Editing a nanobody against PurS

The target is PurS from Alphaproteobacteria, a subunit of the purine biosynthesis enzyme phosphoribosylformylglycinamidine synthase. Its binding site combines one face of a helix with a neighbouring beta strand, and the binder is a 124-residue nanobody.

Target sequence: MKIKVFVTLKPGVLDPQGRAIHHALGSLGFDGVQDVRQGKLIELDVADSTDDAAIDAMCRKLLANTVIENYRVEKASPGKVGTGFPSGDAPNQESAA

Starting nanobody: ELQLVESGGGLVQAGGSLTVSCAASGRTISTRVMGWSRQAPGKERELVAGINRDGDTDYADSVKGRFTISRDNAKNTLYLQMNSLKPEDTAMYYCAAQDLGSEVSLRVEDYHYWGQGTQVTVSG

Predicted starting complex, target first:
């Protein structure tokens, strides 16, 4: 399965490349740009049996520097976790279960 | 198939305390950003507390200093301790989880899994 890992700087962390891009956009006449923050996208092709704990460990140990960066993960088949009803003719849907 | 089930709501007097719980099943919550939201009648749902895997927390200003979010990974359970309750805290309280990620958020749109809620009513 393919997964996308989005790595961004934590709030308050200085982003010199984002500032350089912001300046360059202003020089090109795009004066309405309020701020620029840069991140990276890492695309992985992993075995379908790879669980969430393994993917999280990849992010925490290597793909993100957790001192200064945050991450989020997007899987190729979003919604594999139970976000909707119904479970058949299940009676009450968003009840506790 | 992450399922979230809230419990522990009830009627409490103003100035009182209450703990609500969220039992998770189907998936572990230990690696997730978790949160508590509430919705009072006629109001929009709002995130009041969040916690990430590292134990970093954030709170809405309206509950800061009164509410404490915590998690027991061994029991796969999320908690919200509510102290110094006010009538304005009356709401349906919902447990929520993000997909995989590291950042605590107080934005409802950043949460992908929701429970049915538990009612908290503060009288007085």
């Amino acid at each position: 399965m393919k997964i996308k890992v989005f790595v961004t700087l934590k709030p308050g962390v200085l982003d010199p490349q984002g500032r350089a891009i912001h300046h360059a956009l202003g020089s090109l006449g795009f004066d309405g740009v309020q701020d620029v923050r840069q991140g990276k996208l890492i695309e992985l092709d992993v075995a379908d049996s790879t669980d969430d704990a393994a993917i999280d460990a990849m992010c925490r140990k290597l793909l993100a520097n957790t001192v200064i960066e945050n991450y989020r993960v997007e899987k190729a088949s979003p919604g594999k976790v139970g976000t909707g009803f119904p479970s058949g003719d299940a009676p009450n849907q968003e009840s506790a279960a | 198939e992450l399922q979230l089930v809230e419990s522990g709501g009830g009627l409490v007097q103003a100035g009182g305390s209450l703990t609500v719980s969220c039992a998770a099943s189907g998936r572990t919550i230990s690696t997730r950003v978790m949160g508590w939201s509430r919705q009072a009648p006629g109001k929009e749902r709002e995130l009041v507390a969040g916690i990430n895997r590292d134990g970093d927390t954030d709170y809405a200003d309206s509950v800061k200093g009164r509410f404490t979010i915590s998690r027991d990974n061994a029991k796969n359970t999320l908690y919200l301790q509510m102290n110094s309750l006010k009538p304005e805290d009356t709401a349906m309280y919902y447990c929520a989880a993000q997909d995989l990620g590291s950042e605590v958020s107080l934005r409802v749109e950043d949460y992908h899994y929701w429970g049915q809620g538990t009612q908290v009513t503060v009288s007085g």

The target's helix presents D52, A53, I55, D56 and R60, and its strand presents N70 through K75. Numbering is sequential along each chain, with no antibody scheme. The structures and binding effects described here come from computation, not from measurement.

At the start, the binder's CDR1 loop rests T31 on target D56 and forms a salt bridge from R32 to target D52. In CDR2, R53 pairs with target D56 while lying against the like-charged target R60. In CDR3, L100 touches target D52, I55 and V73, and E103 touches target N70. The backbones of binder L100 and S102 hydrogen-bond to those of target V73 and Y71, respectively. Each mutant is made from the template, meaning the best design so far, and compared with it. All edits are in the binder.

With T31I in CDR1, is binding to the target tightened or loosened?

Prediction: Tightened, by the look of it. Threonine touches only target D56, whereas isoleucine also reaches target D52. The larger nonpolar side chain may cover the helix better, although the pose also shifts, bringing binder R27 near the like-charged target K75. T31I enters the template.

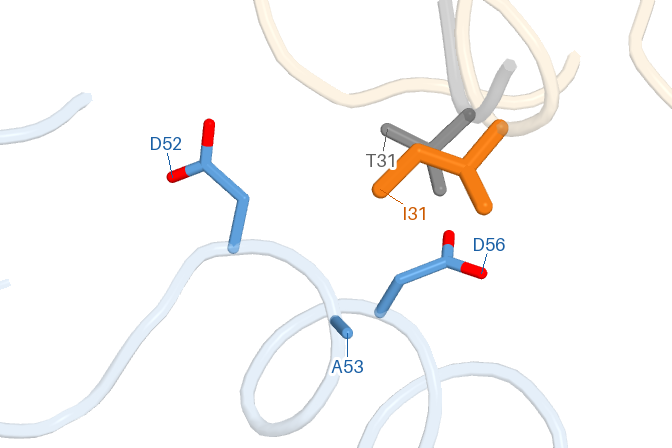
T31I beside target D52, A53 and D56, with the old side chain in gray, the new one in orange and target residues in blue. Throughout, dashed lines are the polar contacts of just the one model drawn; only those that persist from model to model count as bonds in the text.

Is D99Y in CDR3 bad news for binding?

Prediction: No, neither good nor bad. Aspartate only grazes target V73 and K75, while tyrosine lies against target D52, V73 and K75 and hydrogen-bonds to D52 and K75. However, the binder moves, losing the R32 and R53 salt bridges and I31's contact with target D52, and R32 ends up against positive target R60. Gains and losses plausibly cancel, and the template stays.

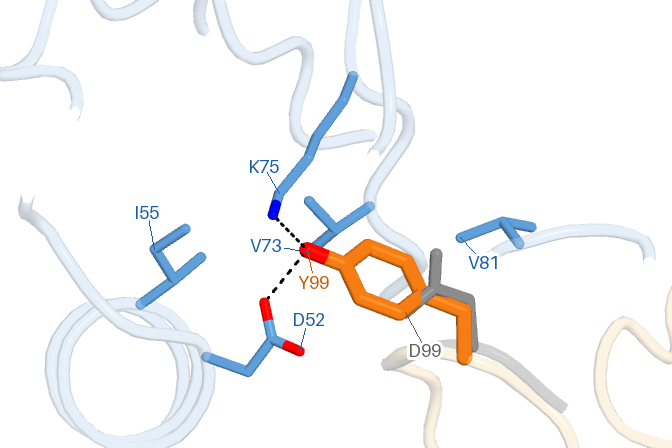
D99Y with target D52, I55, V73 and K75.

Is the nanobody a worse binder than the template after E103T in CDR3?

Prediction: Yes, it is expected to bind worse. The edit shortens the side chain and removes its negative charge, and the pose shifts. Both residues touch target N70, so the contacts do not explain the loss. Binder E103 stays.

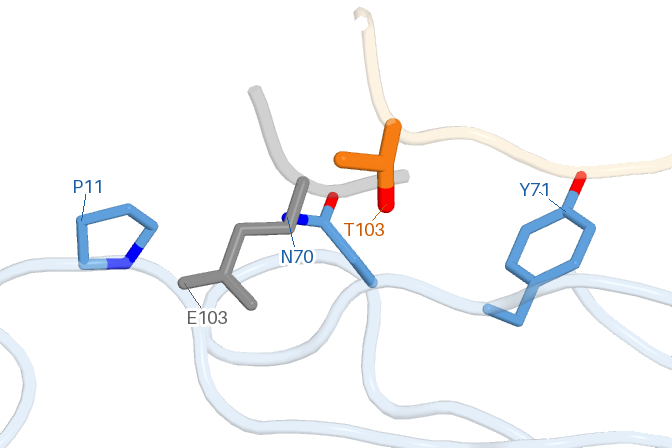
E103T with target P11, N70 and Y71.

What happens to binding if we go with D110Y in CDR3?

Prediction: Nothing really; modelled binding is roughly unchanged. Aspartate has no lasting contact with the target, while tyrosine leans on target R72 in a shifted pose. Aromatic rings often sit well against arginine, but this contact brings no clear benefit here, and the mutant is set aside.

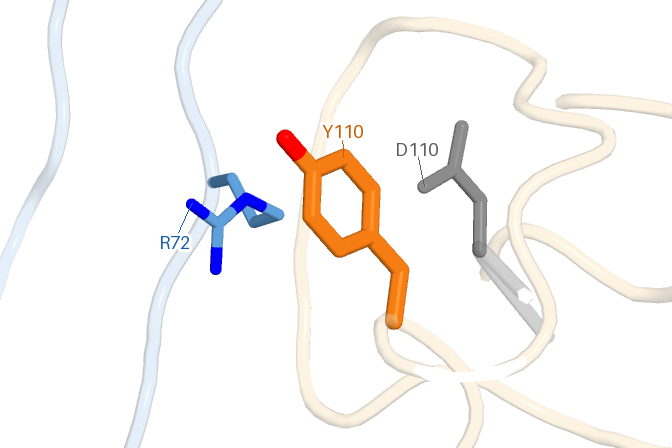
D110Y beside target R72.

With S102I in CDR3, is binding tightened or loosened?

Prediction: Greatly loosened, by the look of it. Serine hydrogen-bonds to target N70 and the backbone of target Y71. Isoleucine has no hydroxyl and may be too bulky to lie so close to the strand. The mutant has no reliable modelled pose, so its contacts are unknown. Binder S102 stays.

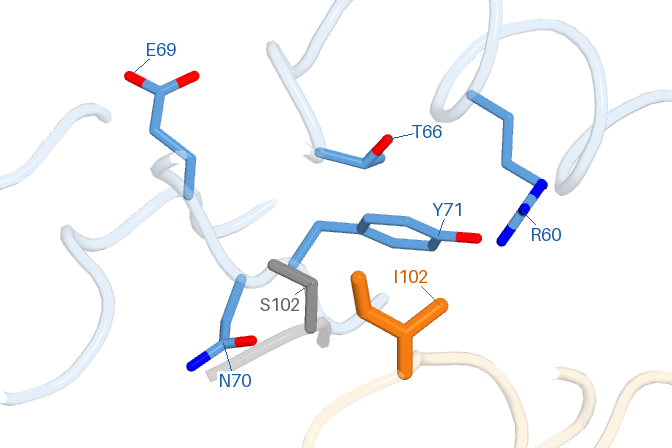
S102I with target R60, T66, E69, N70 and Y71.

Is the combination of V33P in CDR1 and D110Y bad news for binding?

Prediction: No, it's good news. Neither valine nor proline at binder position 33 steadily touches the target, and binder Y110 again meets target R72. As the pose shifts, binder D99 settles against target K75 and hydrogen-bonds to its backbone, and binder H112 reaches target E74. Since D110Y alone is neutral, proline appears to matter, perhaps by shaping the loops, either by itself or together with the tyrosine. Both edits enter the template.

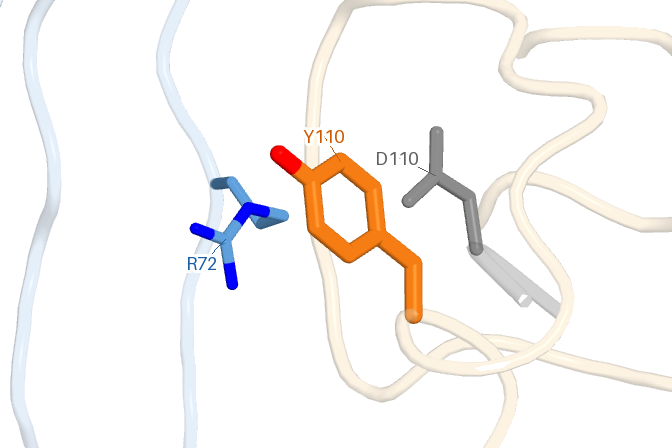
The D110Y edit of this double mutant, beside target R72.

Is the nanobody a worse binder than the template after D99K and Y110V?

Prediction: Yes, computed binding is worse. Lysine gives up aspartate's hold on target K75, which may repel it, and only brushes target V73. Valine loses the contact with target R72. Binder I31 gains target A53, but binder L100 leaves target D56, binder H112 leaves target E74, and binder E103 loses a hydrogen bond to target N70. The blame cannot be divided, and neither edit is kept.

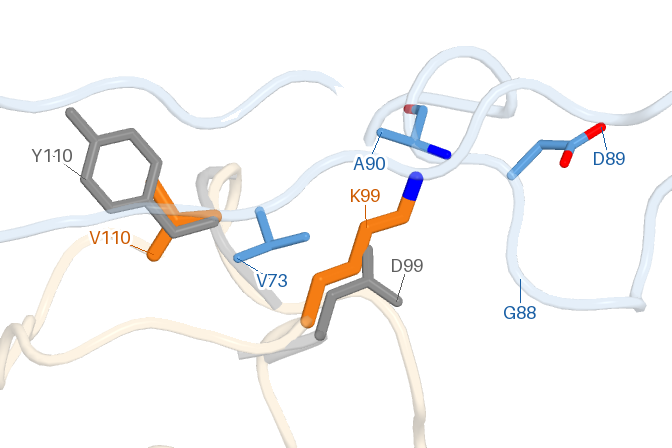
D99K and Y110V, with the old binder laid onto the new pose, near target V73, G88, D89 and A90.

What happens to binding if we go with L100A and Y110D, both in CDR3?

Prediction: Modelled binding gets much weaker. In the template, leucine spans target D52, I55, D56 and V73, linking helix and strand. Alanine keeps only the contact and backbone hydrogen bond with target V73, while aspartate loses target R72. Lost nonpolar packing is a likely cause, though the edits are not separated. The template stays.

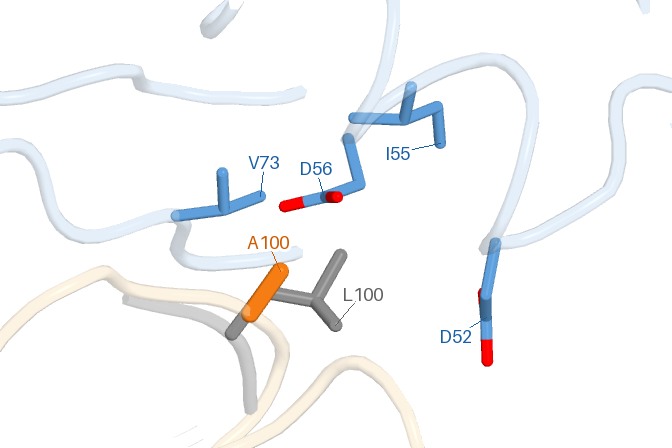
L100A with target D52, I55, D56 and V73.

With Q98E in CDR3, is binding tightened or loosened?

Prediction: Seemingly neither. Glutamate could in principle pair with target R72, but even after a shift in pose it only skims that residue, as glutamine does. The edit is not kept.

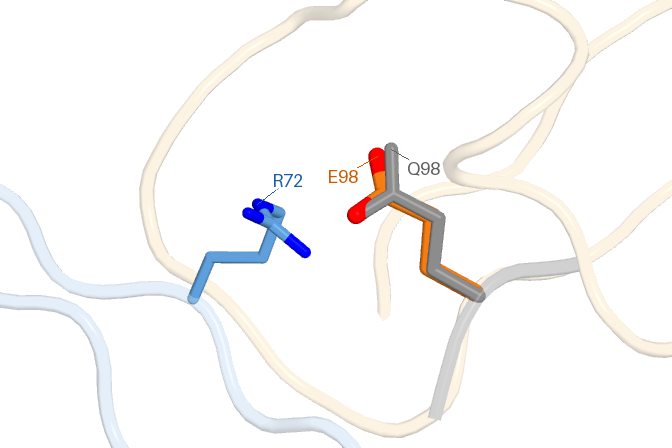
Q98E beside target R72.

Is D99Y bad news for binding now that the template carries P33 and Y110?

Prediction: No, it's good news. Tyrosine trades aspartate's hydrogen bond to the backbone of target K75 for one to target D52, and spreads across target D52, V73 and K75. The pose shifts, but this time the binder's salt bridges survive, which may explain why the same edit fares differently. D99Y enters the template.

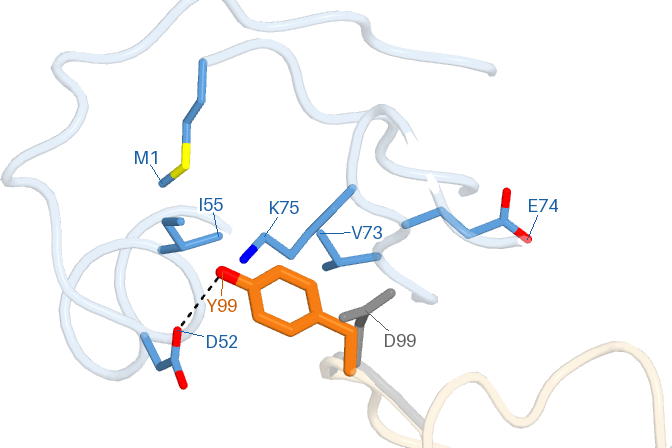
D99Y among target M1, D52, I55, V73, E74 and K75.

Is the nanobody a worse binder than the template after I31V and Y99S?

Prediction: Yes, it is expected to bind far worse. Valine loses isoleucine's contact with target D52 and hardly reaches target D56. Serine loses tyrosine's hydrogen bond and broad contact, merely grazing target V73 and K75. Both smaller side chains withdraw from target D52, so either may contribute. Neither is kept.

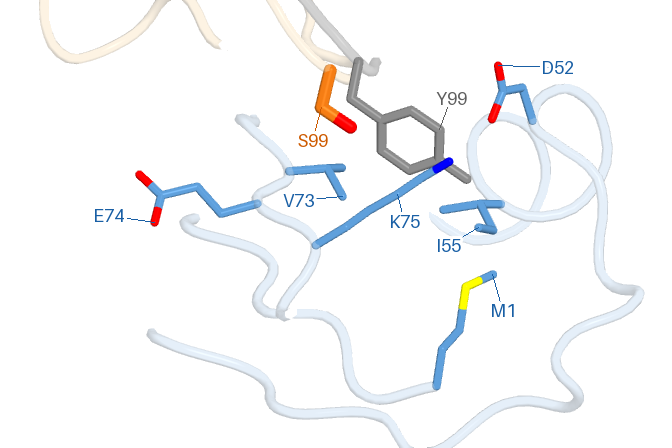
The Y99S edit of this double mutant, with target D52, I55, V73 and K75.

What happens to binding if we go with L100R?

Prediction: Computed binding gets much weaker. Arginine keeps the backbone pairing with target V73 and adds a salt bridge to target D52 and a hydrogen bond to its backbone, but loses target I55 and D56. The new polar contacts apparently cannot replace leucine's nonpolar fit between helix and strand. Binder L100 stays.

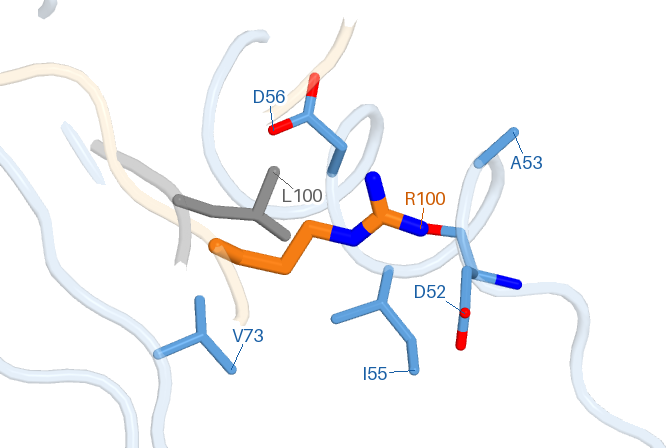
L100R with target D52, A53, I55, D56 and V73.

With L100D and Y110R, is binding tightened or loosened?

Prediction: Greatly loosened, by the look of it. Aspartate holds on to target V73 but loses target D52 and I55 and puts a negative charge beside target D56. Arginine still touches target R72, now positive against positive. Binder Y99 also lets go of target D52, which binder R27 moves against. Repulsion at either site and lost packing could all contribute. The template stays.

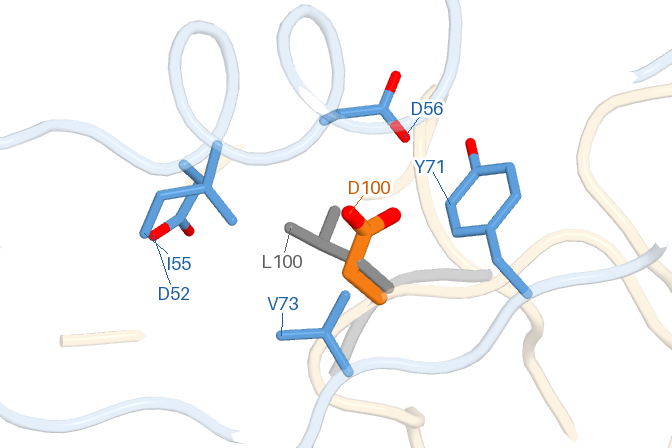
L100D with target D52, I55, D56, Y71 and V73.

Are L100Y and E103T together bad news for binding?

Prediction: Yes, very bad news. The edits replace the leucine that spans helix and strand and the glutamate that hydrogen-bonds to target N70. No trustworthy pose emerges, so new contacts cannot be read. Tyrosine may be too large for leucine's place, but E103T is itself unfavorable in an earlier template. Neither edit is kept.

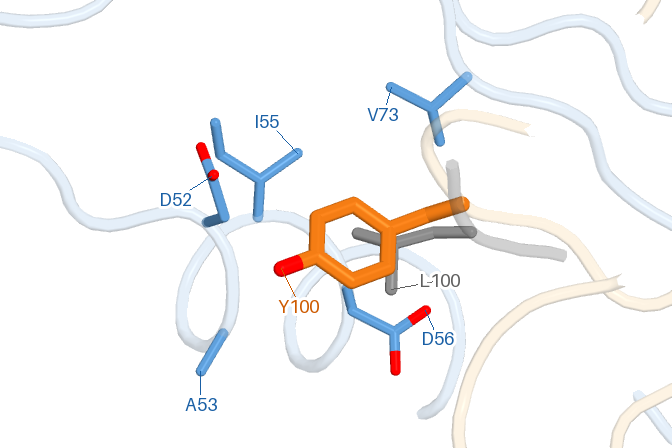
L100Y with target D52, A53, I55, D56 and V73.

Is the nanobody a worse binder than the template after D54N in CDR2?

Prediction: No, it is expected to bind about the same. Aspartate scarcely reaches target R60, and asparagine has no stable contact, suggesting a peripheral position. The shifted pose adds a salt bridge from binder E1 to target K75 without a net gain. The template stays.

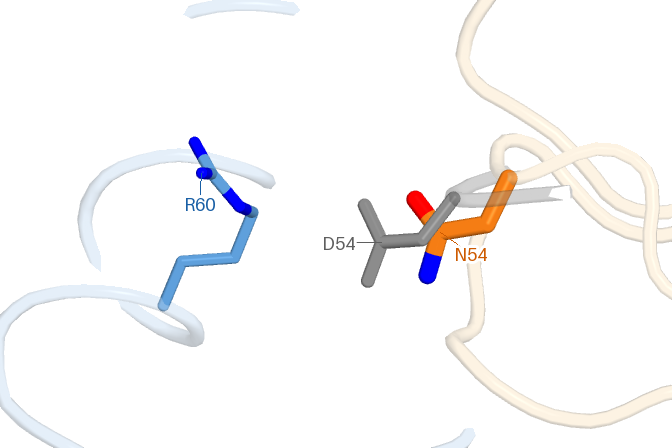
D54N beside target R60.

What happens to binding if we go with R32K in CDR1?

Prediction: Nothing really; modelled binding is roughly unchanged. Lysine preserves the salt bridge to target D52, and binder I31 picks up a contact with target A53. Either positive side chain seems to serve, and the template keeps R32.

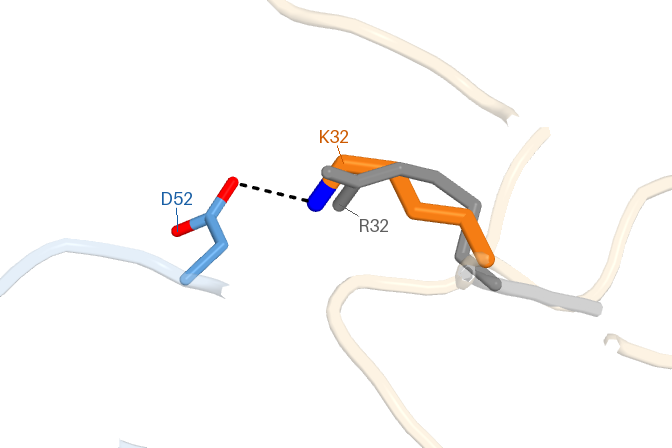
R32K beside target D52.

With Y110W, is binding tightened or loosened?

Prediction: Seemingly neither. Tryptophan rests on target R72 just as tyrosine does, and its larger ring system finds no further partner. The template keeps Y110.

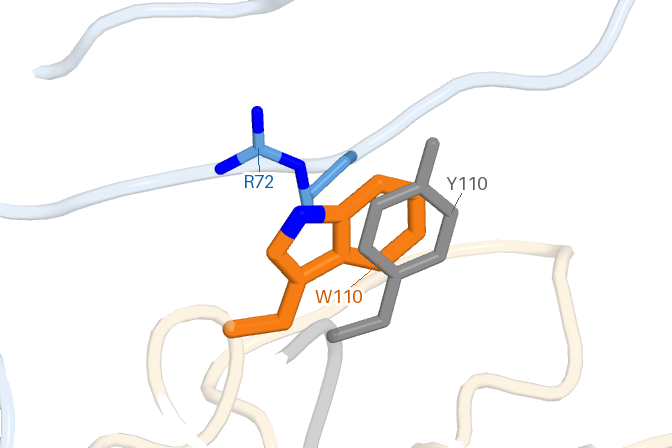
Y110W beside target R72.

Is Y99S on its own bad news for binding?

Prediction: Yes, it's bad news. Serine retains a hydroxyl but appears too short to hydrogen-bond to target D52, and it makes only glancing contact with target V73 and K75. The predicted loss is smaller than when I31V accompanies it, suggesting that binder I31 also contributes. The template keeps Y99.

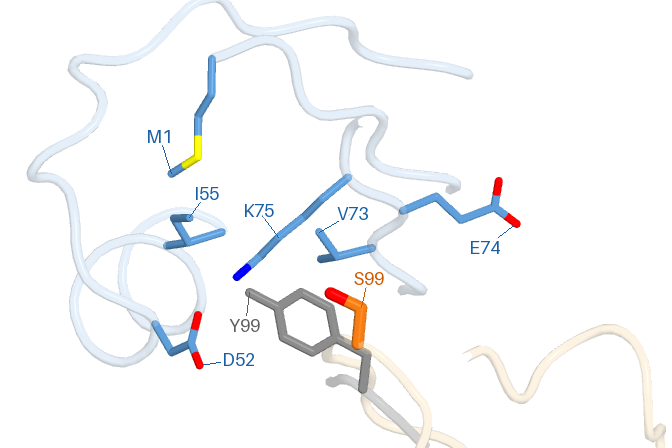
Y99S among target M1, D52, I55, V73, E74 and K75.

The best design overall carries T31I, V33P, D99Y and D110Y. It is predicted to bind far better than the starting nanobody, and its interface is modelled with confidence.

Final nanobody: ELQLVESGGGLVQAGGSLTVSCAASGRTISIRPMGWSRQAPGKERELVAGINRDGDTDYADSVKGRFTISRDNAKNTLYLQMNSLKPEDTAMYYCAAQYLGSEVSLRVEYYHYWGQGTQVTVSG

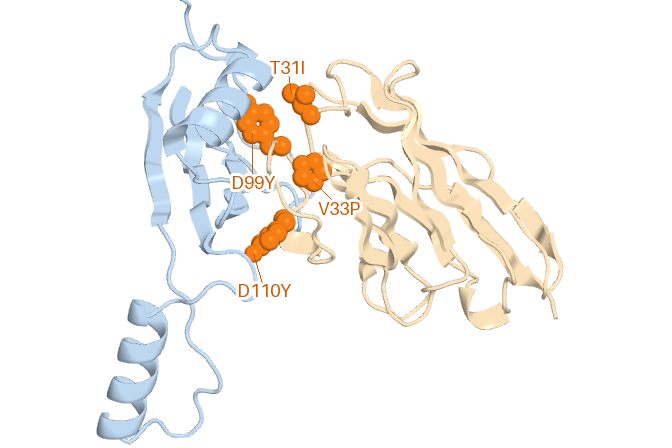
The final complex, with the target in pale blue, the binder in pale orange and side chains that differ from the start as orange spheres.

Against PurS, the predictions favor a CDR3 that pairs its backbone with the target strand and reaches across to the helix. Leucine is the favored residue among those tried at binder position 100, where it meets the nonpolar target I55 and V73. Tyrosine at binder position 99 spans target D52, V73 and K75, and helps in the setting where the nearby salt bridges persist. A small, hydrogen-bonding serine at binder position 102 and glutamate at 103 suit the stretch around target N70 and Y71.

Around that core, the predictions favor isoleucine at binder position 31 and proline at 33 alongside an aromatic residue at 110, where tyrosine or tryptophan can lie on target R72. Positive side chains complement the acidic helix: binder R27 and R32 pair with target D52, with lysine also serving at 32, and binder R53 pairs with target D56. The changes to avoid are a charge at binder position 100, a bulky nonpolar residue at 102, and shortening Y99 or E103. On the less direct evidence of double mutants, the predictions also discourage a much smaller or larger residue at binder position 100 and like charges placed against target D56 or R72.